The target is the thiamine biosynthesis protein ThiS from Betaproteobacteria: MIAAHINGTIRQVETGTTIFNLVKDLDIAHKKIALEINGEIIPHSQFESRILQDGDQIEIVTAVGGG

The starting binder is a nanobody: QVQLVESGGGSVQAGGSLRLSCAASGNTDSIKFMGWFRQAPGKEREGVAALSSSGRITYYADSVKGRFTVSLDNAKNTVYLQMNSLKPEDTALYYCAATERFMLDGLLEEEKYKYWGQGTQVTVSA

Folding the sequences together gives this model.
């Protein structure tokens, strides 16, 4: 387990978890989302390859627009 | 419909350990998160621990971090709460809960959880 800060709360996450795994477990993989790690925007093309690290500061914003 | 049944409660002396179990049955494939809550006499129910249905994400209340561990047995649809270094202030009725909701935040907010067990009593004596 590693500790990751996700939208203001520290959560324990299984070692080896990718951004793709994270968004799937939070049930937001089907939504239009923007994701930052440590202040840097992570493009969707990196979701399957970026492994969460201990101490990562993750901010996730989901689209709330019309339609 | 999901049914939750807790077990494993009991009495122990301070510093002791207990392991709670929560057996889930019914339409469990729809569950996204499960959690443990507790209610001490005269207090509001509070969240203790939560985990995603995959087991990859866990979260703990500050008061139990480092002492309690939540885990999942997917083969049996059973969630465990291992409670170590128990204190008298851990005395409470412990509830298992589950939700079909998206859980980007608020993992320990009881209003986010739809299904509830009957509770199992934990008593920790000084």
């Amino acid at each position: 387990m590693i500790a990751a800060h996700i939208n203001g709360t520290i959560r324990q996450v299984e070692t080896g978890t990718t951004i793709f795994n994270l968004v799937k477990d939070l049930d937001i993989a089907h939504k239009k989302i923007a994701l930052e790690i440590n202040g840097e925007i992570i493009p969707h093309s990196q979701f399957e390859s970026r492994i969460l690290q201990d101490g990562d500061q993750i901010e996730i914003v989901t689209a709330v627009g019309g339609g | 419909q999901v049914q939750l049944v807790e077990s494993g409660g009991g009495s122990v002396q301070a510093g002791g350990s207990l392991r709670l179990s929560c057996a889930a049955s019914g339409n469990t494939d729809s569950i996204k998160f499960m959690g443990w809550f507790r209610q001490a006499p005269g207090k509001e129910r509070e969240g203790v621990a939560a985990l995603s249905s995959s087991g990859r994400i866990t979260y703990y209340a500050d008061s139990v971090k480092g002492r309690f561990t939540v885990s999942l047995d997917n083969a049996k649809n059973t969630v465990y709460l291992q409670m170590n270094s128990l204190k008298p202030e851990d005395t409470a009725l412990y509830y298992c809960a589950a939700t079909e909701r998206f859980m980007l935040d608020g993992l320990l907010e009881e209003e986010k959880y739809k299904y509830w067990g009957q509770g199992t009593q934990v008593t920790v004596s000084a």

The site on ThiS combines strand residues T9 to V13 and I60, helical residues N21, L22, D25 and L26, and loop residues M1, N7, E14, T17, D27, I28, H30 and K31. Numbering is sequential along each chain, without an antibody scheme. All structures and outcomes here are computed predictions, and none comes from an assay.

Each variant makes substitutions in the template, the best binder so far. The first template is the starting nanobody, which cannot be placed reliably on ThiS.

## Variant 1: R56→S and T58→Y

What do R56→S and T58→Y do together in CDR2? Predicted affinity falls. The pair removes a positive charge and adds an aromatic ring, but neither version of the binder has a reliable placement, so contacts cannot explain the result.

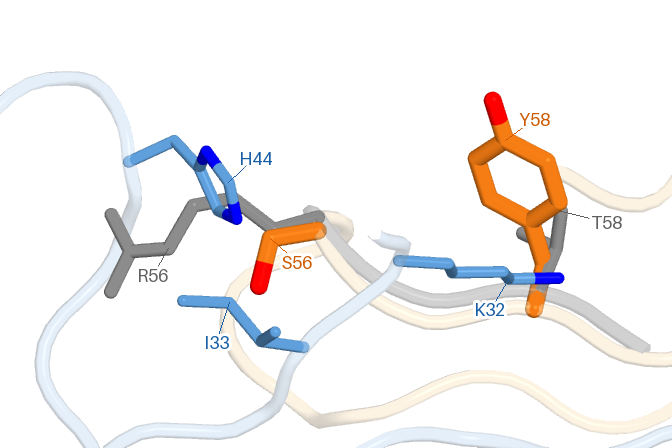
R56→S and T58→Y near target K32, I33 and H44, with the old binder laid onto the new pose, old side chains gray, new ones orange and target residues blue. Only one of the repeated predictions is pictured each time, with dashes for its possible hydrogen bonds; only those that persist from model to model count as bonds in the text.

## Variant 2: M103→E

How does CDR3 respond to M103→E? The substitution is predicted to be advantageous. The binder now has a defined pose, in which E103 forms a salt bridge with target K31. Methionine cannot make this charge pair, which plausibly helps anchor the loop. This variant becomes the template.

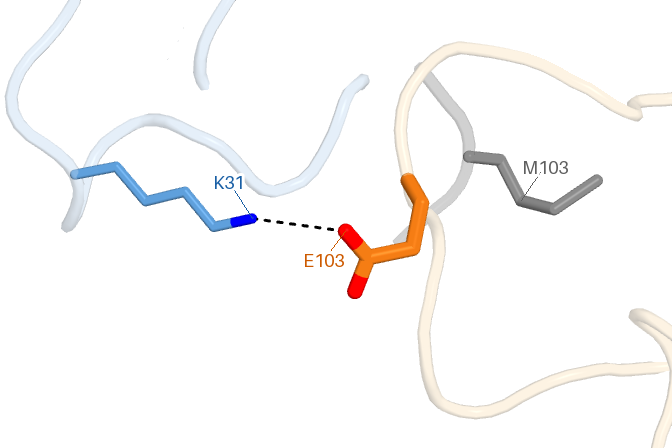
M103→E beside target K31.

## Variant 3: F33→N and I57→K

What follows from F33→N in CDR1 with I57→K in CDR2? Predicted affinity falls sharply, and the pose becomes uncertain. In the template, F33 only grazes target D25, while I57 nestles among target R11, L22, D25 and L26. Lysine would bring a charge near two leucines and an arginine, a likely penalty, although the asparagine may contribute too.

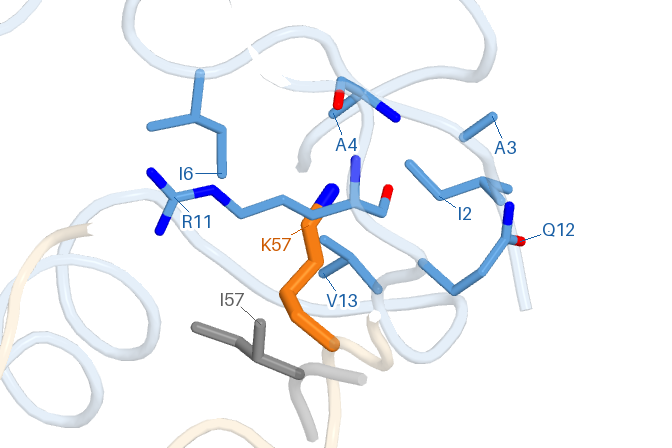
I57→K laid onto the template's pose, with target I2, A3, A4, I6 and R11 to V13.

## Variant 4: S54→R

How does S54→R fare in CDR2? It is predicted to be severely damaging. S54 hydrogen-bonds to target D25, whereas the arginine variant has no dependable placement. Although arginine complements aspartate in charge, it may be too long for a spot that a small hydroxyl group serves.

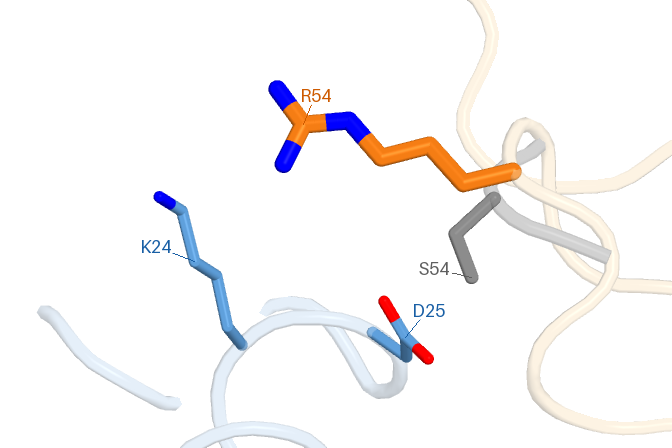
S54→R laid onto the template's pose, near target K24 and D25.

## Variant 5: Y59→Q

What is the effect of Y59→Q in CDR2? Predicted affinity falls. The tyrosine lies against target T9 and I10, and with glutamine the pose is no longer clear. A broad ring probably covers this strand better than a flexible amide does.

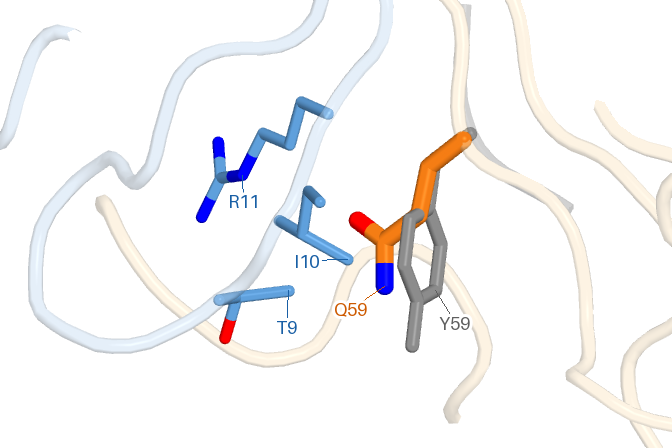
Y59→Q with target T9, I10 and R11.

## Variant 6: T58→Y and L107→E

What happens when T58→Y in CDR2 joins L107→E in CDR3? The pair is predicted to be tolerated, with affinity about level, and the template stays.

The pose shifts, however. Position 58 trades its backbone hydrogen bond with target Q12 for tyrosine contacts with L22 and D25, including a hydrogen bond to D25. L107 rested against target R11, but E107 finds no lasting partner. Binder S52 and R56 gain hydrogen bonds to target D25 and N21, respectively, while R56 loses its backbone bond with E14. These and other gains and losses seem to cancel.

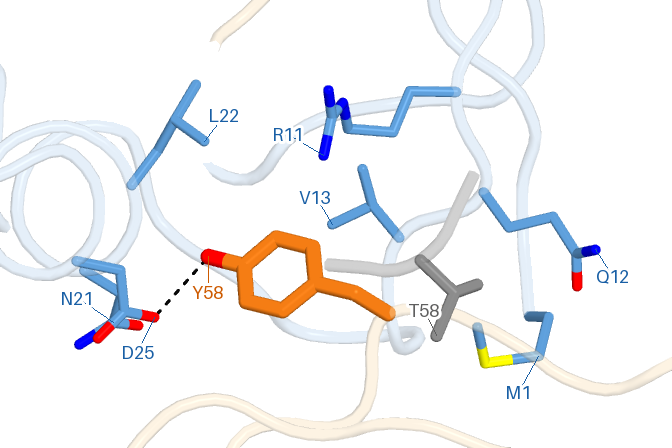
T58→Y among target M1, R11 to V13, N21, L22 and D25.

## Variant 7: T58→P

What does T58→P do to CDR2? Predicted affinity drops steeply, leaving no trustworthy pose. T58 pairs its backbone with that of target Q12. Proline lacks an amide hydrogen and restricts the chain's shape, either of which could disrupt this pairing.

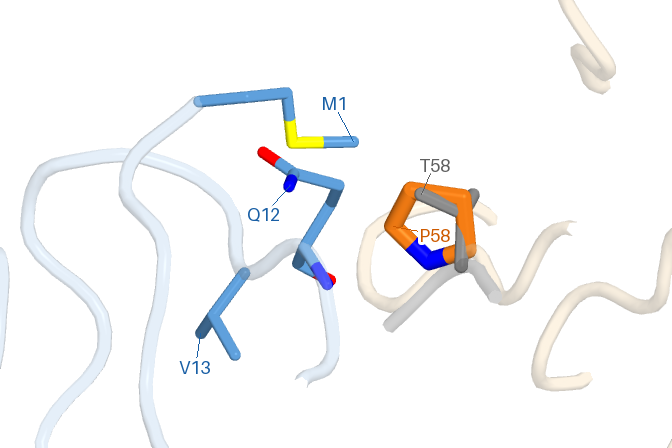
T58→P laid onto the template's pose, with target M1, Q12 and V13.

## Variant 8: R56→T

What comes of R56→T in CDR2? The substitution is predicted to be highly damaging, and the placement becomes doubtful. R56 lies along target E14, N21 and D25, making a backbone hydrogen bond with E14 and a salt bridge with D25. Threonine offers neither the reach nor the charge that this acidic patch appears to favor.

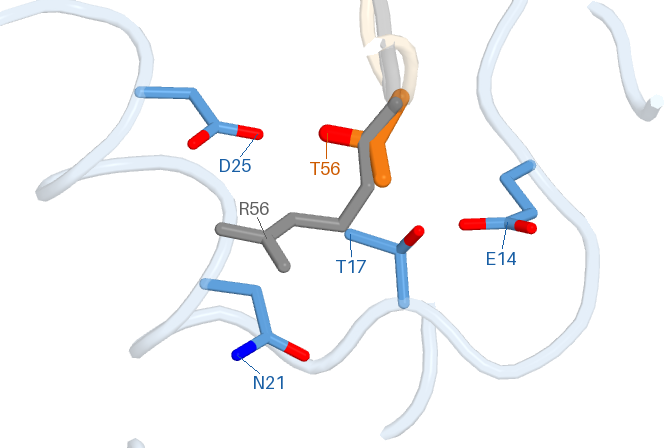
R56→T laid onto the template's pose, with target E14, T17, N21 and D25.

## Variant 9: I57→K and L107→V

How does I57→K in CDR2 combine with L107→V in CDR3? Predicted affinity falls a long way. With no settled pose, neither I57's contacts around the target helix nor L107's contact with target R11 can be traced. Both variants carrying K57 fare badly, casting suspicion on the lysine, though neither isolates it.

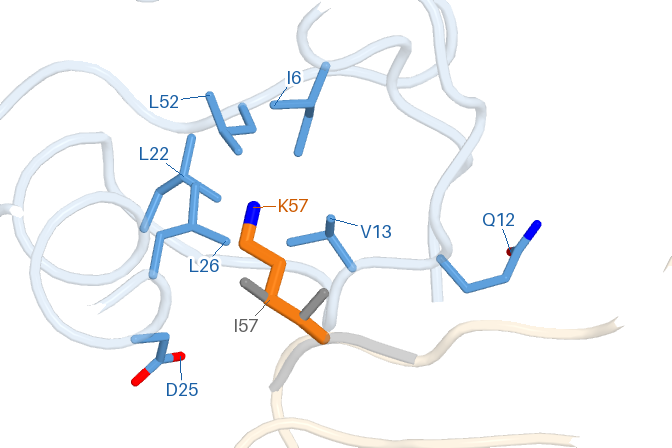
I57→K laid onto the template's pose, with target I6, Q12, V13, L22, D25, L26 and L52.

## Variant 10: I57→L

What about I57→L alone? It is predicted to be damaging. Leucine retains contact with target L22, D25 and L26, but touches V13 in place of R11. Since the two side chains match in size and are both nonpolar, the position of the branch probably matters.

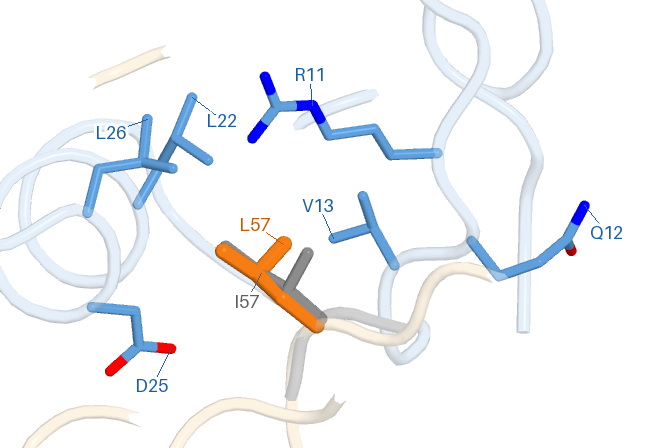
I57→L among target R11 to V13, L22, D25 and L26.

## Variant 11: S54→T and L107→P

Where do S54→T in CDR2 and L107→P in CDR3 lead? Predicted affinity rises. T54 keeps the hydrogen bond to target D25 and also presses against that residue, while P107 gives up leucine's contact with target R11.

Elsewhere, binder S52 gains a hydrogen bond to target D25, F102 a backbone hydrogen bond to D27, and L104 one with the backbone of L26. Threonine may fit more snugly, or proline may reshape CDR3, and their effects cannot be separated. Both enter the template.

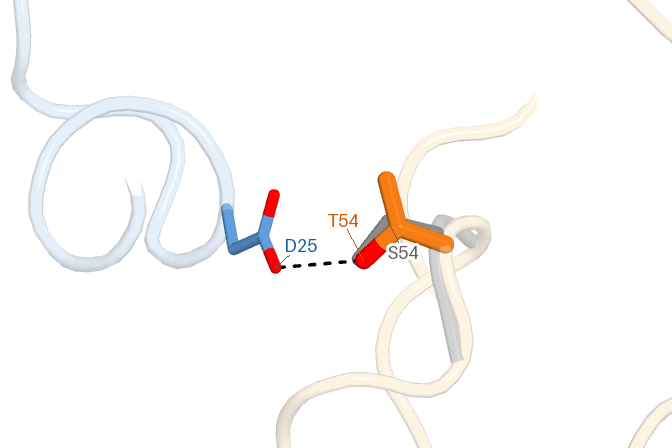
S54→T beside target D25.

## Variant 12: L104→T

How does L104→T play out in CDR3? The prediction is a large fall in affinity. Like leucine, threonine touches target I28 and I60 and makes a backbone hydrogen bond to R11. It adds a hydrogen bond to N7 and brushes L26, but the backbone bond with L26 disappears. Binder F102 also leaves L26, and binder R101 approaches the like charge of target K31. A larger nonpolar side chain apparently seats the loop better.

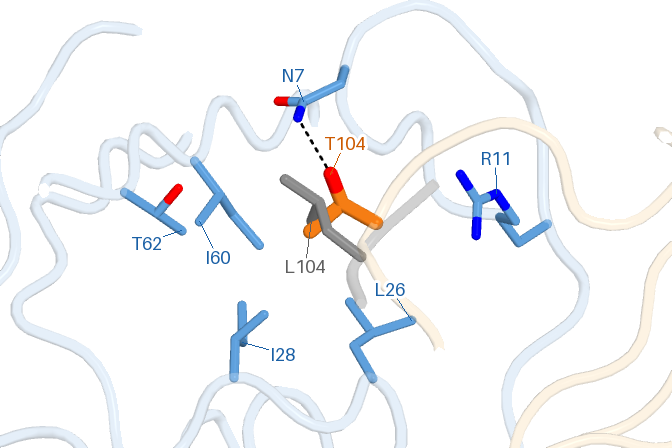
L104→T with target N7, R11, L26, I28, I60 and T62.

## Variant 13: F102→T

What does F102→T mean for CDR3? It is predicted to be strongly damaging. Threonine still touches target L26, but the backbone hydrogen bond to D27 goes. Binder L104 loses its backbone bond with L26, and binder R56 no longer lies snugly against target D25. The ring may therefore steady more than its immediate surroundings.

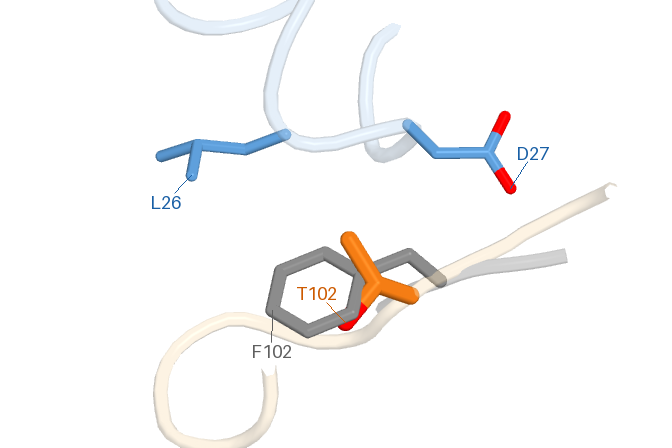
F102→T beside target L26 and D27.

## Variant 14: T58→I and D105→N

What results from T58→I in CDR2 with D105→N in CDR3? Predicted affinity falls. I58 preserves the backbone bond with target Q12 and adds contact with M1. D105 had a salt bridge with target R11, whereas neutral N105 merely skims N7.

Binder Y59 gains a hydrogen bond to R11, but E103 loses its salt bridge with target K31, and L104 loses its I28 contact and backbone bond with L26. The CDR3 losses may outweigh the gains, though neither substitution can be blamed alone.

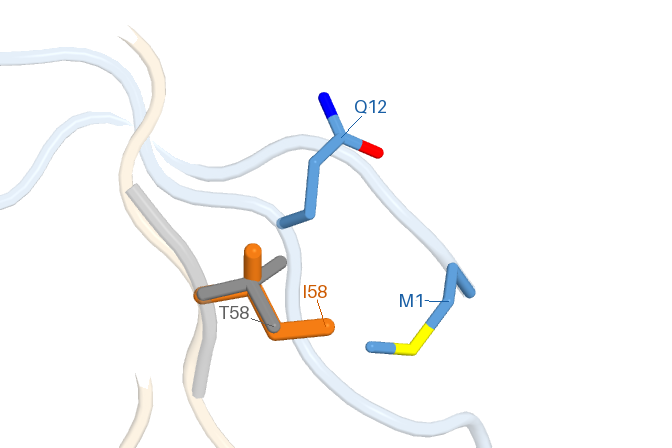
T58→I with target M1 and Q12.

## Variant 15: I57→M

How does position 57 take I57→M? The substitution is predicted to be damaging. Methionine reaches target R11 and L26 but misses L22 and D25. As with leucine, being nonpolar seems insufficient without isoleucine's shape.

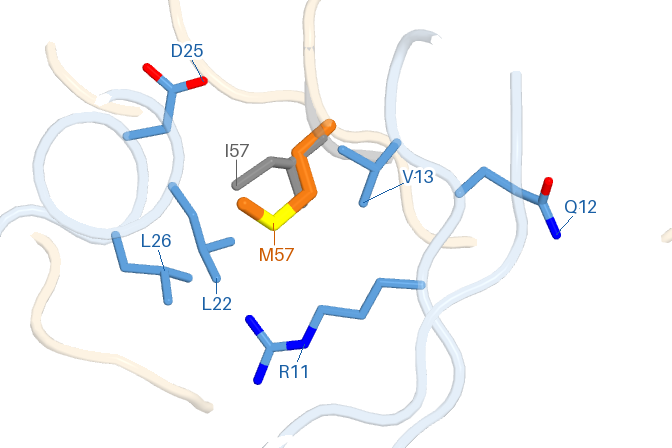
I57→M among target R11 to V13, L22, D25 and L26.

## Variant 16: E103→L

What does E103→L do in CDR3? Predicted affinity plunges, and the binder cannot be placed with confidence. E103 both leans on target K31 and forms a salt bridge with it. Leucine, like the original methionine, is uncharged, which supports the inference that this charge pair anchors the loop.

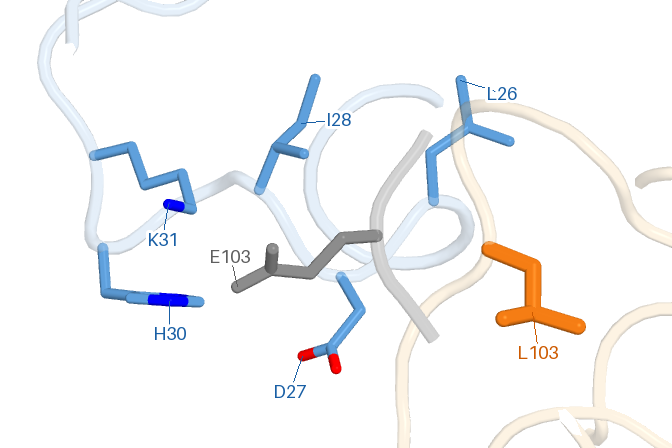
E103→L laid onto the template's pose, with target L26 to I28, H30 and K31.

## Variant 17: P107→D

What changes with P107→D in CDR3? It is predicted to be highly advantageous. Proline had no persistent partner, while D107 forms a salt bridge with target R11, replacing the one from binder D105. Binder E103 also gains a backbone hydrogen bond with target L26.

Aspartate here may engage R11 while letting the loop sit better. Charge alone may not suffice, since E107 found no partner, albeit in a different sequence and pose. D107 joins the template.

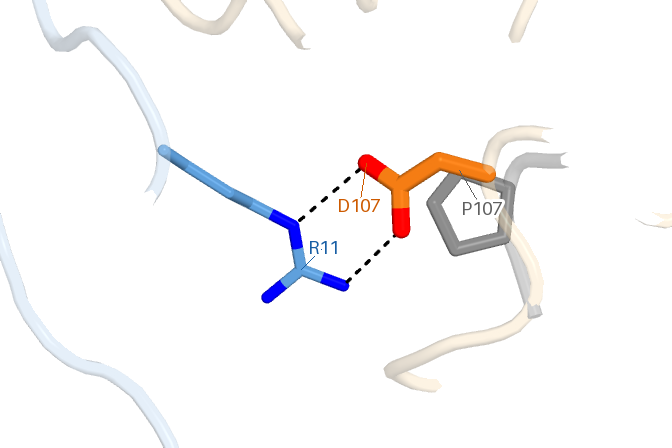
P107→D beside target R11.

## Variant 18: R56→A

What is the outcome of R56→A in CDR2? Predicted affinity falls sharply, and the pose is again uncertain. Alanine cannot reproduce arginine's salt bridge with target D25 or its reach across E14 and N21. Together with the threonine result, this suggests a need for a long, positive side chain.

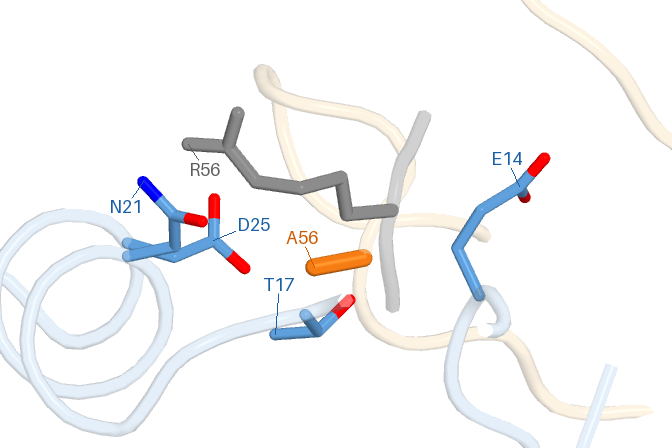
R56→A with target E14, T17, N21 and D25.

## The final design

The best design is variant 17, carrying S54→T, M103→E and L107→D, the last by way of proline. Its interface is confidently modelled, and its predicted affinity is far above that of the start.

Its sequence is: QVQLVESGGGSVQAGGSLRLSCAASGNTDSIKFMGWFRQAPGKEREGVAALSSTGRITYYADSVKGRFTVSLDNAKNTVYLQMNSLKPEDTALYYCAATERFELDGDLEEEKYKYWGQGTQVTVSA

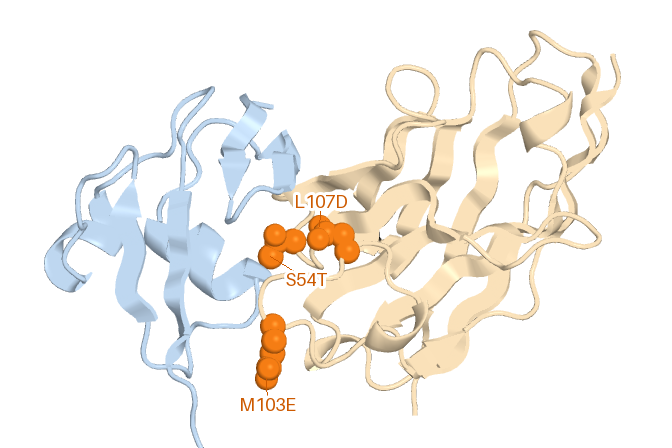
The whole final complex, with the target pale blue, the binder pale orange and side chains that differ from the start as orange spheres.

## What ThiS favors

In CDR2, the predictions favor surrounding target D25 with small hydroxyl side chains at 52 and 54 and arginine at 56. Isoleucine suits position 57, between the target's strand and helix, better than leucine or methionine. Position 58 pairs its backbone with target Q12, and tyrosine at 59 covers target T9 to R11.

In CDR3, they favor phenylalanine at 102 against target L26 and leucine at 104 against target I28 and I60, with the loop's backbone bonded to L26, D27 and R11. Glutamate at 103 meets target K31, and aspartate at 107 meets target R11. Binder R101 also forms a salt bridge with target D27, though it is never varied.

The predictions argue against arginine at 54, short neutral residues at 56, proline at 58, glutamine at 59, threonine at 102 or 104, a nonpolar residue at 103, and probably lysine at 57. Across the site, they favor opposite charges placed at the right reach, around nonpolar side chains whose shape preserves the backbone hydrogen bonds.